Scientist: The target is a bleomycin resistance family protein from Bacteroidaceae.

Target sequence: MTYQNLTPNLMVADVAKTIEYYEKVLGFETIMSVPCDEKLVFAIVQSNNIMLMFQDEQSLKAEYPQLAECDYKAGLTLYIHVDNILSLYEQLKNQARIVKELHTTFYGSQDFVIEDCNNYILTFSQDK

Starting binder: MSEEEAIEQARRLKALLAELLRGMAKGGVDFSDIRALAFDFARASSIEEIVEPLRRFRREYKRREPDDDEIMELLDEYIERLERLQ

Computed backbone of the complex, before any changes:
């Protein structure tokens, strides 16, 4: 047995606002959406080989009652490798909430950290 | 086919699939099934790669919910529309 792929499904308060942020700020493309009751309840975004899913908080908690007391930002961060972090940082430094500015880690990688529109923490990293 | 024609066809297909998934959600299909189909659709590189999982879902759904004529009619309508795009 081998694991083949991993695609996070993130609980969000507003799917439409989330995909707009990921498109306009982070450069993702929305490749599928599920509308219901005059709002989006689910969507899939992609950049290259990276896919993320977003599901409405009410919908996801109804599907998994085990999540009833979960805060959507608790206990999860994303670590994303990129190929041109200097360009990304210049693009994002005035468009995103910077949690930690561009810096070199003790491993030699370059990293910076943002908080997305749902308060999820995203670390971008480029290996040396 | 021109790049502009291909982009427009892809946009129309995404809208068609979103309408299908809306109908399934409104009709009370379990969201785990809707998400699985949405994921298959997102990764598909041909119409057949969309229709195949949808036909499989239809067979399984008919067995589980044999009296849900509304969802069966929705599935039949969209399978037919998708097959016309091949």
């Amino acid at each position: 047995m081998t694991y083949q792929n991993l695609t996070p499904n993130l609980m969000v308060a507003d799917v439409a606002k989330t995909i707009e942020y990921y498109e306009k700020v982070l450069g993702f493309e929305t490749i599928m959406s599920v509308p219901c009751d005059e709002k989006l309840v689910f969507a899939i975004v992609q950049s290259n080989n990276i896919m993320l899913m977003f599901q409405d908080e009410q919908s996801l908690k109804a599907e998994y009652p085990q999540l009833a007391e979960c805060d959507y930002k608790a206990g999860l961060t994303l670590y994303i490798h990129v190929d041109n972090i200097l360009s990304l940082y210049e693009q994002l430094k005035n468009q995103a909430r910077i949690v930690k500015e561009l810096h070199t880690t003790f491993y030699g990688s370059q990293d910076f950290v943002i908080e997305d529109c749902n308060n999820y923490i995203l670390t971008f990293s480029q290996d040396k | 086919m021109s790049e502009e024609e291909a982009i427009e066809q892809a946009r129309r297909l995404k809208a068609l699939l979103a309408e299908l998934l809306r109908g399934m959600a409104k009709g009370g299909v379990d969201f785990s099934d809707i998400r699985a189909l949405a994921f298959d659709f997102a990764r598909a590189s041909s119409i057949e790669e969309i229709v195949e999982p949808l036909r499989r879902f239809r067979r399984e759904y008919k067995r589980r919910e044999p009296d849900d004529d509304e969802i069966m009619e929705l599935l039949d309508e969209y399978i037919e529309r998708l097959e016309r795009l091949q």

Colleague: Every structure and effect here is computed, and none has been confirmed by experiment.

Scientist: Would K26M+F31R hurt how this binder is predicted to stick?

Colleague: Yes, badly. In the starting design, our baseline, binder Lys26 only grazes target Cys36, while Phe31 on helix 2 nestles against the target's Val34, Val41, Phe42 and Gln55. The variant has no reliable docked structure. A charge in that largely greasy patch is the likely trouble, though this pair alone can't establish it.

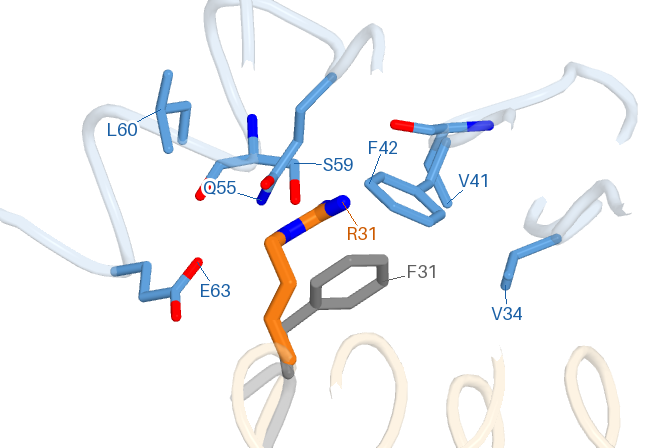
F31R laid onto the baseline pose near target Val34, Val41, Phe42 and Gln55, with the old side chain gray, the new one orange and target residues blue. Only one of the repeated predictions is pictured each time, with dashes for its possible hydrogen bonds; the text counts only contacts that most of the models share.

Scientist: Can L21F out-bind the baseline in the predictions?

Colleague: No, it ties. Leu21, on binder helix 1, touches target Met32 and Val34. Phenylalanine keeps only Val34, while binder Arg22 gains a hydrogen bond to the backbone of target Asp37. A larger hydrophobic group seems tolerated without adding anything, so leucine stays.

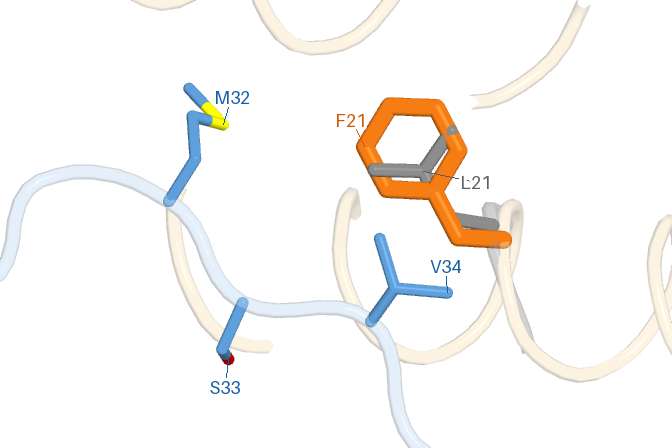
L21F beside target Met32, Ser33 and Val34.

Scientist: Does K14W compromise recognition?

Colleague: Yes, predicted recognition suffers severely. Lys14 on helix 1 forms a salt bridge with target Glu29, hydrogen-bonds to the Thr30 backbone and leans on Ile31. Tryptophan instead meets target Met32, Val34 and the Ser33 backbone. Binder Leu17 and Leu21 lose their hydrophobic contacts, suggesting that the helix is displaced in this design.

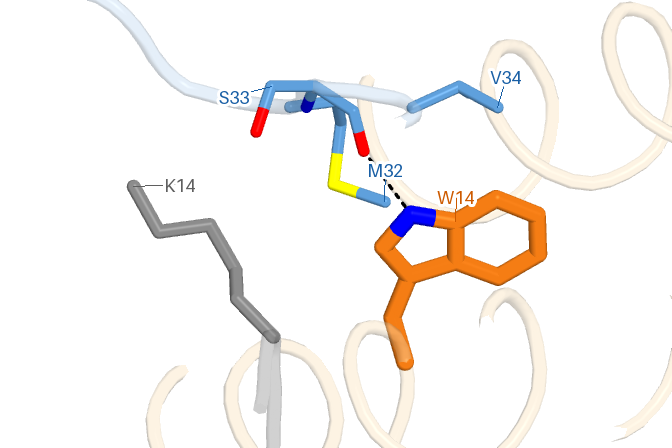
K14W near target Met32, Ser33 and Val34, with the old binder laid onto the new pose.

Scientist: Does R22Y improve complementarity at the interface?

Colleague: No, predicted binding worsens. Arg22 on helix 1 rests against target Pro35, and tyrosine reaches Cys36 as well. Binder Lys26 gains a salt bridge to target Asp37, but Lys14 loses its own to Glu29. These exchanges don't clearly explain the decline.

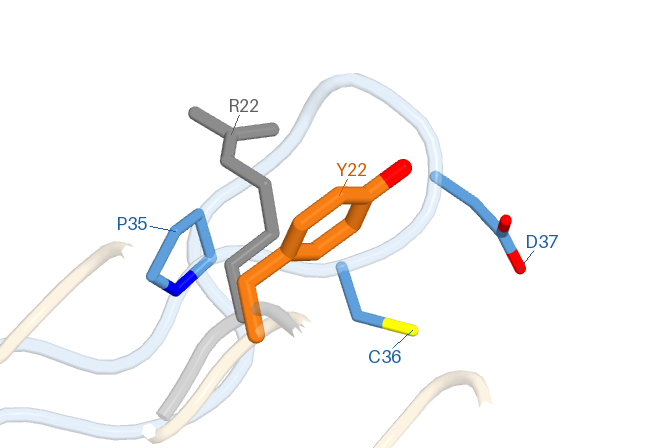
R22Y beside target Pro35, Cys36 and Asp37.

Scientist: How would you label L17K for binding: gain, loss or neutral?

Colleague: A predicted loss. Lysine still touches target Met32, as leucine did, but binder Phe41 loses Met32, Phe31 loses Val34, and the Lys14 salt bridge goes. A charged group probably unsettles the hydrophobic cluster that both helices form around that methionine.

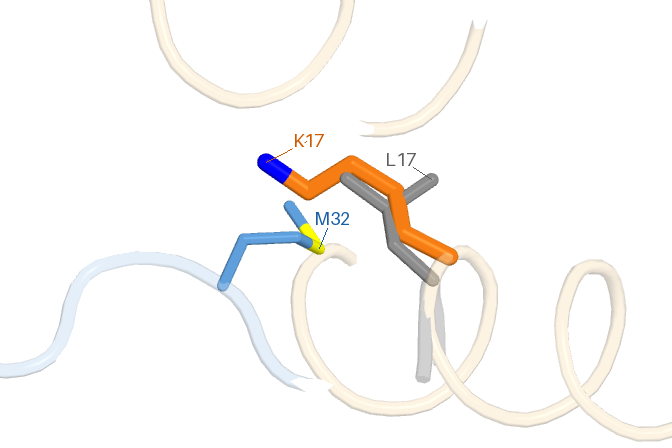
L17K beside target Met32.

Scientist: K14Q+F41E: good idea or bad idea for binding?

Colleague: Bad idea; predicted binding drops sharply. Gln14 gives up lysine's polar bonds and merely brushes target Ile31. On helix 2, Glu41 hardly reaches target Met32, which phenylalanine covered, although binder Ala42 picks up that contact. Either the lost bonds or an acid beside the methionine could be responsible.

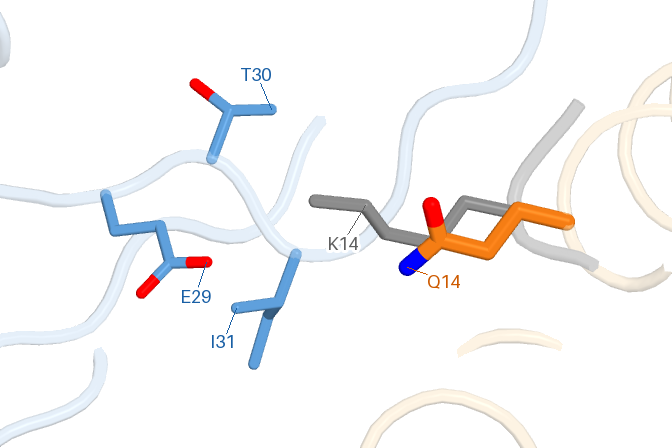
K14Q near target Glu29, Thr30 and Ile31.

Scientist: Would A18K+L21F hurt the binder's grip?

Colleague: No, likely no real effect. Ala18 on helix 1 only skims target Ser33 and Pro35, whereas lysine lies against Pro35. Phe21 again keeps Val34 but not Met32, and binder Ala38 loses target Phe42. The gains and losses may cancel, and the baseline stands.

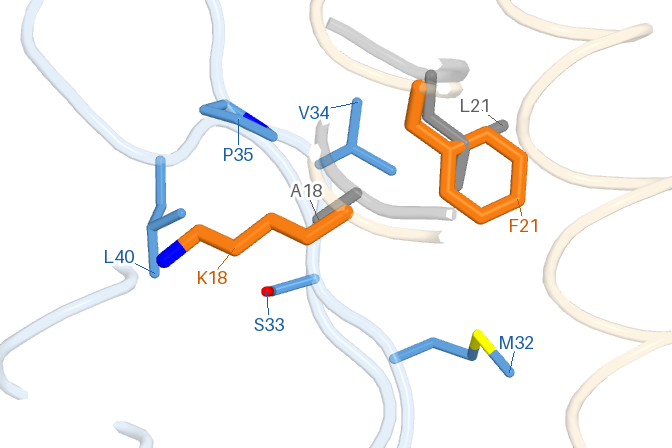
A18K+L21F near target Met32, Ser33, Val34, Pro35 and Leu40.

Scientist: Can F31R by itself out-bind the baseline?

Colleague: No, it's predicted to fall far short, again without a trustworthy pose. So this mutation suffices for the kind of collapse seen in the first round. The binder's aromatic ring fits against target Val34, Val41 and Phe42, where arginine would presumably have to shed water with little compensation.

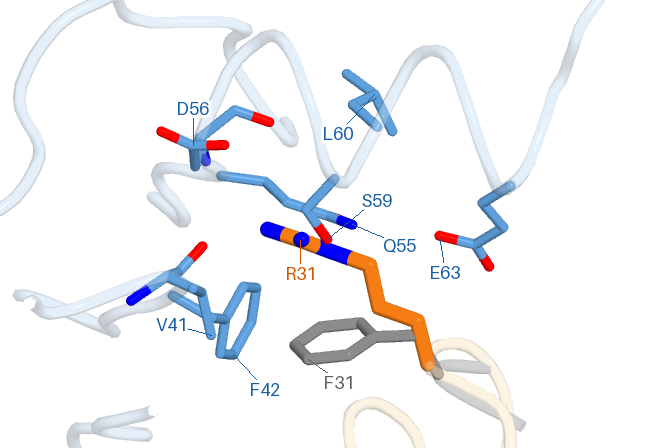
F31R laid onto the baseline pose near target Val41, Phe42, Gln55 and Glu63.

Scientist: Does L21V+R22Q compromise recognition?

Colleague: Yes, heavily, according to the prediction. The shorter Val21 keeps target Val34 but loses Met32, and Gln22 retains Pro35. Binder Ala25 and Ala38 also part from target Cys36 and Phe42. Phenylalanine at 21 lost Met32 without penalty, so that contact alone is a poor explanation. Valine's smaller size, its weaker helix preference or the glutamine could each matter.

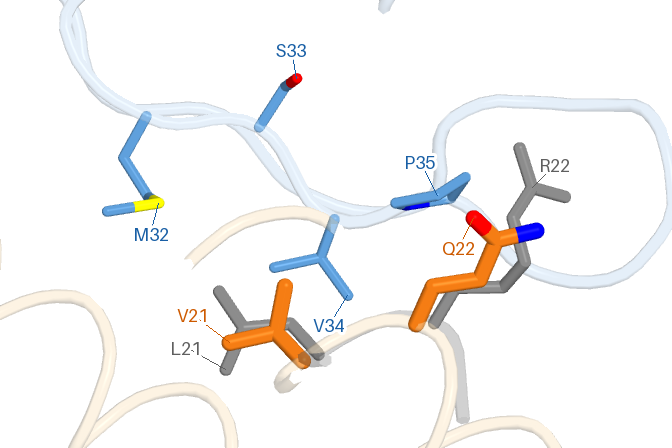
L21V+R22Q beside target Met32, Ser33, Val34 and Pro35.

Scientist: Does R22L+S32R make the surfaces more complementary?

Colleague: No, modelled binding gets much worse. Leu22 touches target Cys36 as well as Pro35. On helix 2, Ser32 hydrogen-bonds through its backbone to target Glu63, while arginine only lies against that acid, forming no salt bridge. Binder Ala25, Phe31 and Ala38 lose contacts too. The fit seems to loosen, but I can't assign that to either mutation.

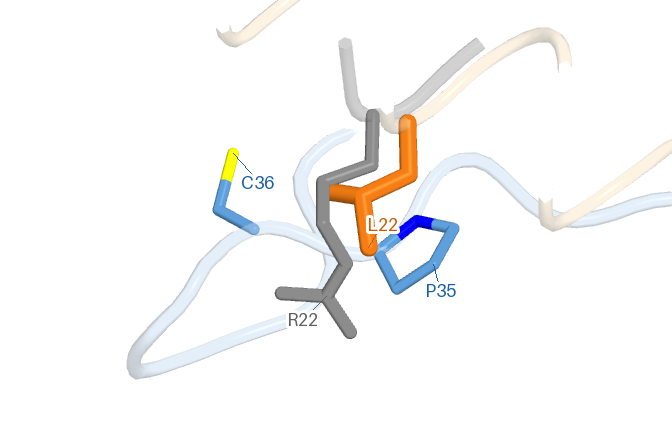
R22L beside target Pro35 and Cys36.

Scientist: Gain, loss or neutral for A18P+R22E?

Colleague: A predicted gain, and it becomes the baseline. Pro18 presses against target Met32 and Pro35, where alanine made only glancing contact. Glu22 spans Pro35 and Cys36, and binder Lys26 forms a salt bridge with target Asp37. Meanwhile, Lys14 loses its polar bonds and Ala25 leaves target Cys36.

Proline often bends a helix, so it may reseat this one. But the mutations came together, and R22Y produced the same Asp37 bridge while faring worse, so no single feature earns the credit.

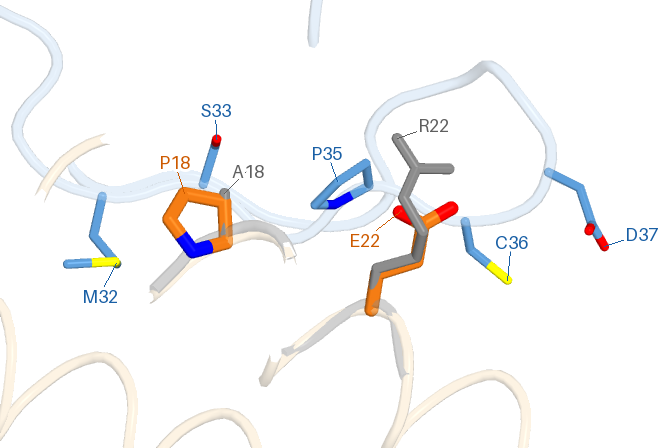
A18P+R22E near target Met32, Ser33, Pro35, Cys36 and Asp37.

Scientist: Is A25V a good or bad idea for binding?

Colleague: Good idea; predicted affinity rises, and it's carried forward. Ala25 on helix 1 no longer has a steady partner, and valine's extra methyl groups reach target Cys36. Filling that small gap probably outweighs the costs: binder Pro18 loses target Met32, Phe31 loses Val34, and Glu22 sits close to the similarly charged Asp37.

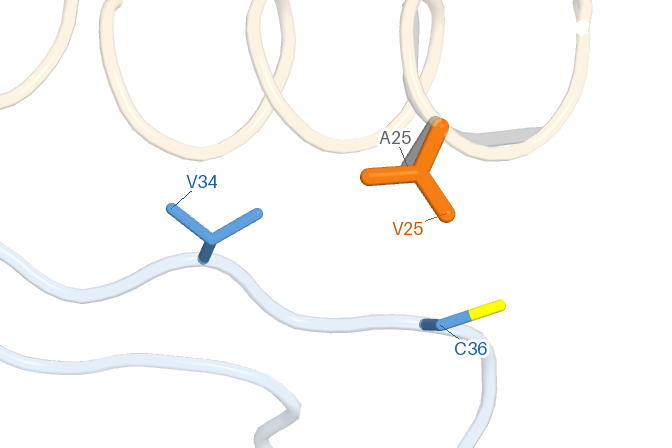
A25V beside target Val34 and Cys36.

Scientist: Would L21F+K26H weaken how the new baseline sticks?

Colleague: No, the prediction is about level. Phe21 now keeps both target Met32 and Val34, and His26 swaps the salt bridge to Asp37 for a hydrogen bond. Binder Phe31 regains Val34 and Ala42 meets Met32. A full positive charge at 26 looks dispensable in this pairing, but neither mutation is kept.

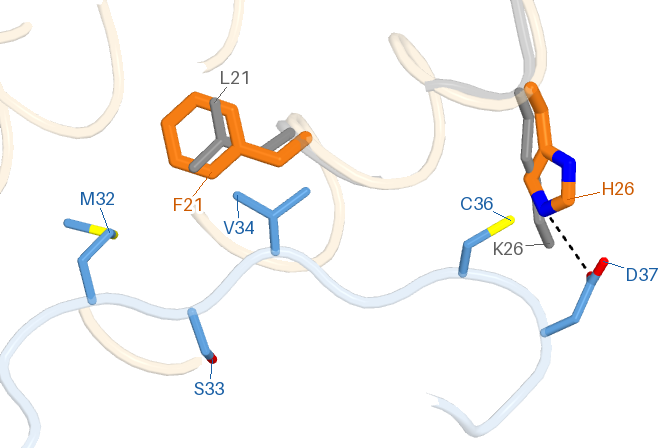
L21F+K26H near target Met32, Val34, Cys36 and Asp37.

Scientist: Can S45Q beat the baseline?

Colleague: No, it's a predicted tie. Position 45 lies in a binder loop, and neither serine nor glutamine makes lasting contact with the target. Exchanging polar side chains there would be expected to do little.

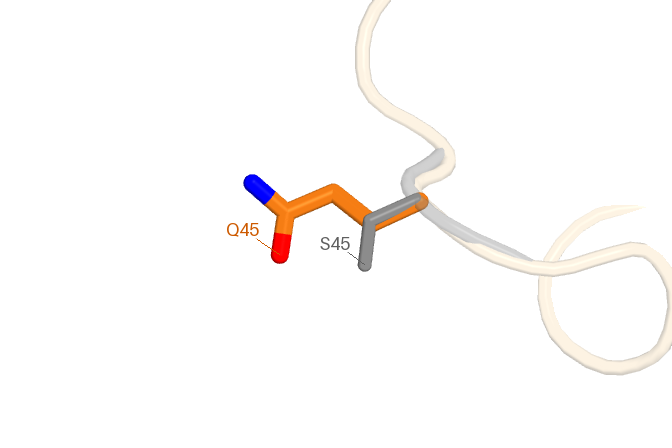
S45Q, with no target residue close enough to be drawn.

Scientist: Does E22F+A38N compromise recognition?

Colleague: Yes, predicted recognition collapses, leaving no dependable pose. In the baseline, Glu22 touches target Pro35 and Cys36 and hydrogen-bonds to the Asp37 backbone, which phenylalanine's side chain cannot do. Ala38 on helix 2 sits against target Phe42, where a larger, polar asparagine may fit poorly. Either could be the cause.

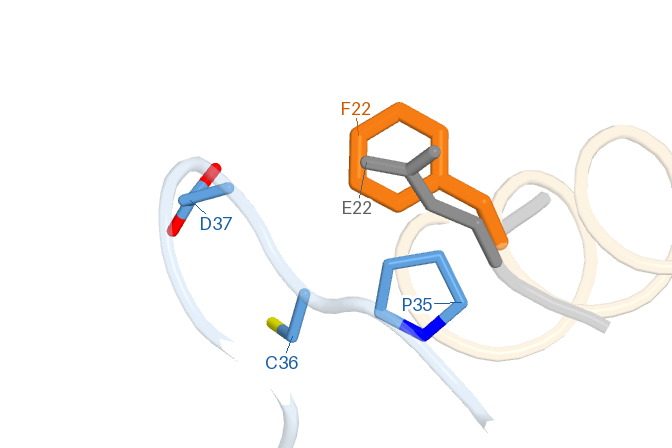
E22F near target Pro35, Cys36 and Asp37.

Scientist: Does F39W improve complementarity?

Colleague: No, computed binding is essentially unchanged. Phe39 on helix 2 covers target Thr7, Ile44 and Met51. Tryptophan trades Ile44 for Met53, and binder Arg43 loses Met51. This patch apparently accepts either aromatic ring, so phenylalanine remains.

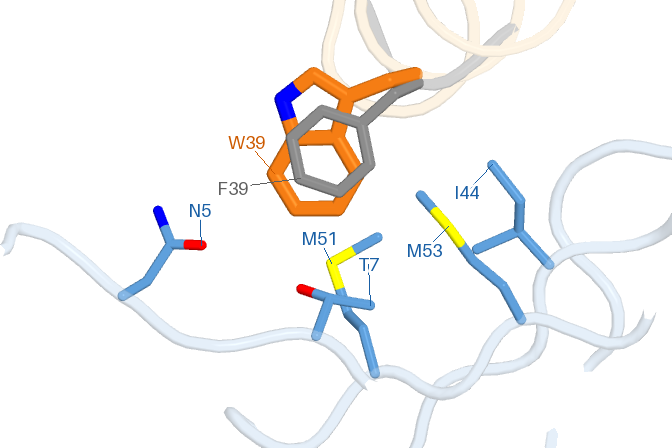
F39W among target Asn5, Thr7, Ile44, Met51 and Met53.

Scientist: And K14W+L21F: gain, loss or neutral?

Colleague: Predicted neutral, so it isn't adopted. Lys14 has no steady partner in this baseline, while tryptophan reaches target Ile31 and Met32. Phe21 retains Met32 and Val34, and binder Lys26, Phe31 and Ala42 add contacts without a net benefit.

K14W was very costly earlier. Perhaps it's tolerated now because lysine's bonds are already gone and helix 1 keeps its hydrophobic contacts, though the accompanying L21F could also play a part.

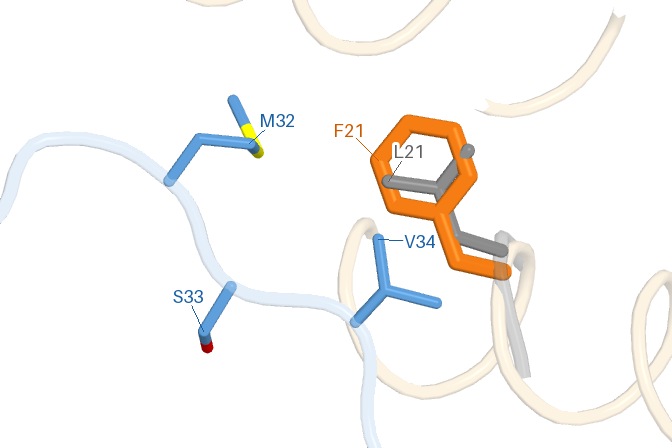
L21F beside target Met32, Ser33 and Val34.

Scientist: Which design comes out best overall?

Colleague: The one carrying A18P+R22E+A25V. It's predicted to bind far better than the start, with a confidently modelled interface.

Final binder: MSEEEAIEQARRLKALLPELLEGMVKGGVDFSDIRALAFDFARASSIEEIVEPLRRFRREYKRREPDDDEIMELLDEYIERLERLQ

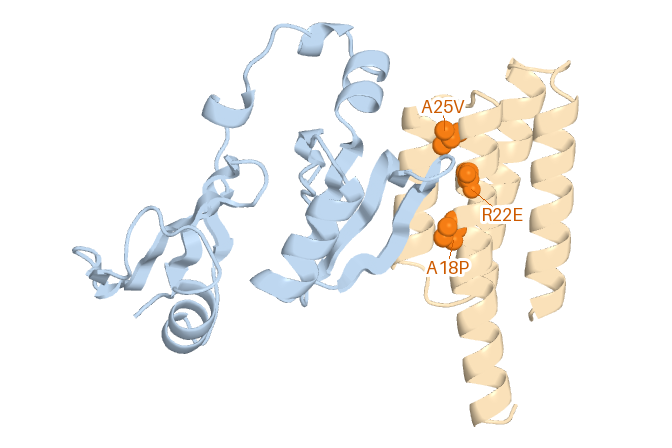
The whole final complex, with the target pale blue, the binder pale orange and side chains that differ from the start as orange spheres.

Scientist: So what does this target want from a binder?

Colleague: The predictions favor hydrophobic cover for its strands, with polar bonds around the edges. On binder helix 1, that means Leu17 against target Met32, leucine or phenylalanine at 21 against Met32 and Val34, and valine at 25 reaching Cys36. Pro18 and Glu22 are favored as a pair near target Pro35, with Lys26 pairing with Asp37.

On helix 2, they favor Phe31 against target Val41, Phe42 and Gln55, and an aromatic at 39 over Thr7 and Met51. Binder Ala38 sits close against target Phe42, and Ser32 bonds to Glu63 through its backbone. Binder Arg35 bonds to target Gln55, Glu63 and Tyr64, while Ile34, Ala42 and Arg43 touch Val34, Ile31 and Met51 respectively, though these binder positions were never varied.

The predictions argue against positive charges at binder positions 17 and 31, and against tyrosine at 22. Acid at 41, valine at 21, arginine at 32 and asparagine at 38 are suspect, but appeared only in pairs. Extra bulk at 21 or 39 brings no predicted benefit, and what position 14 tolerates seems to depend on the rest of the design.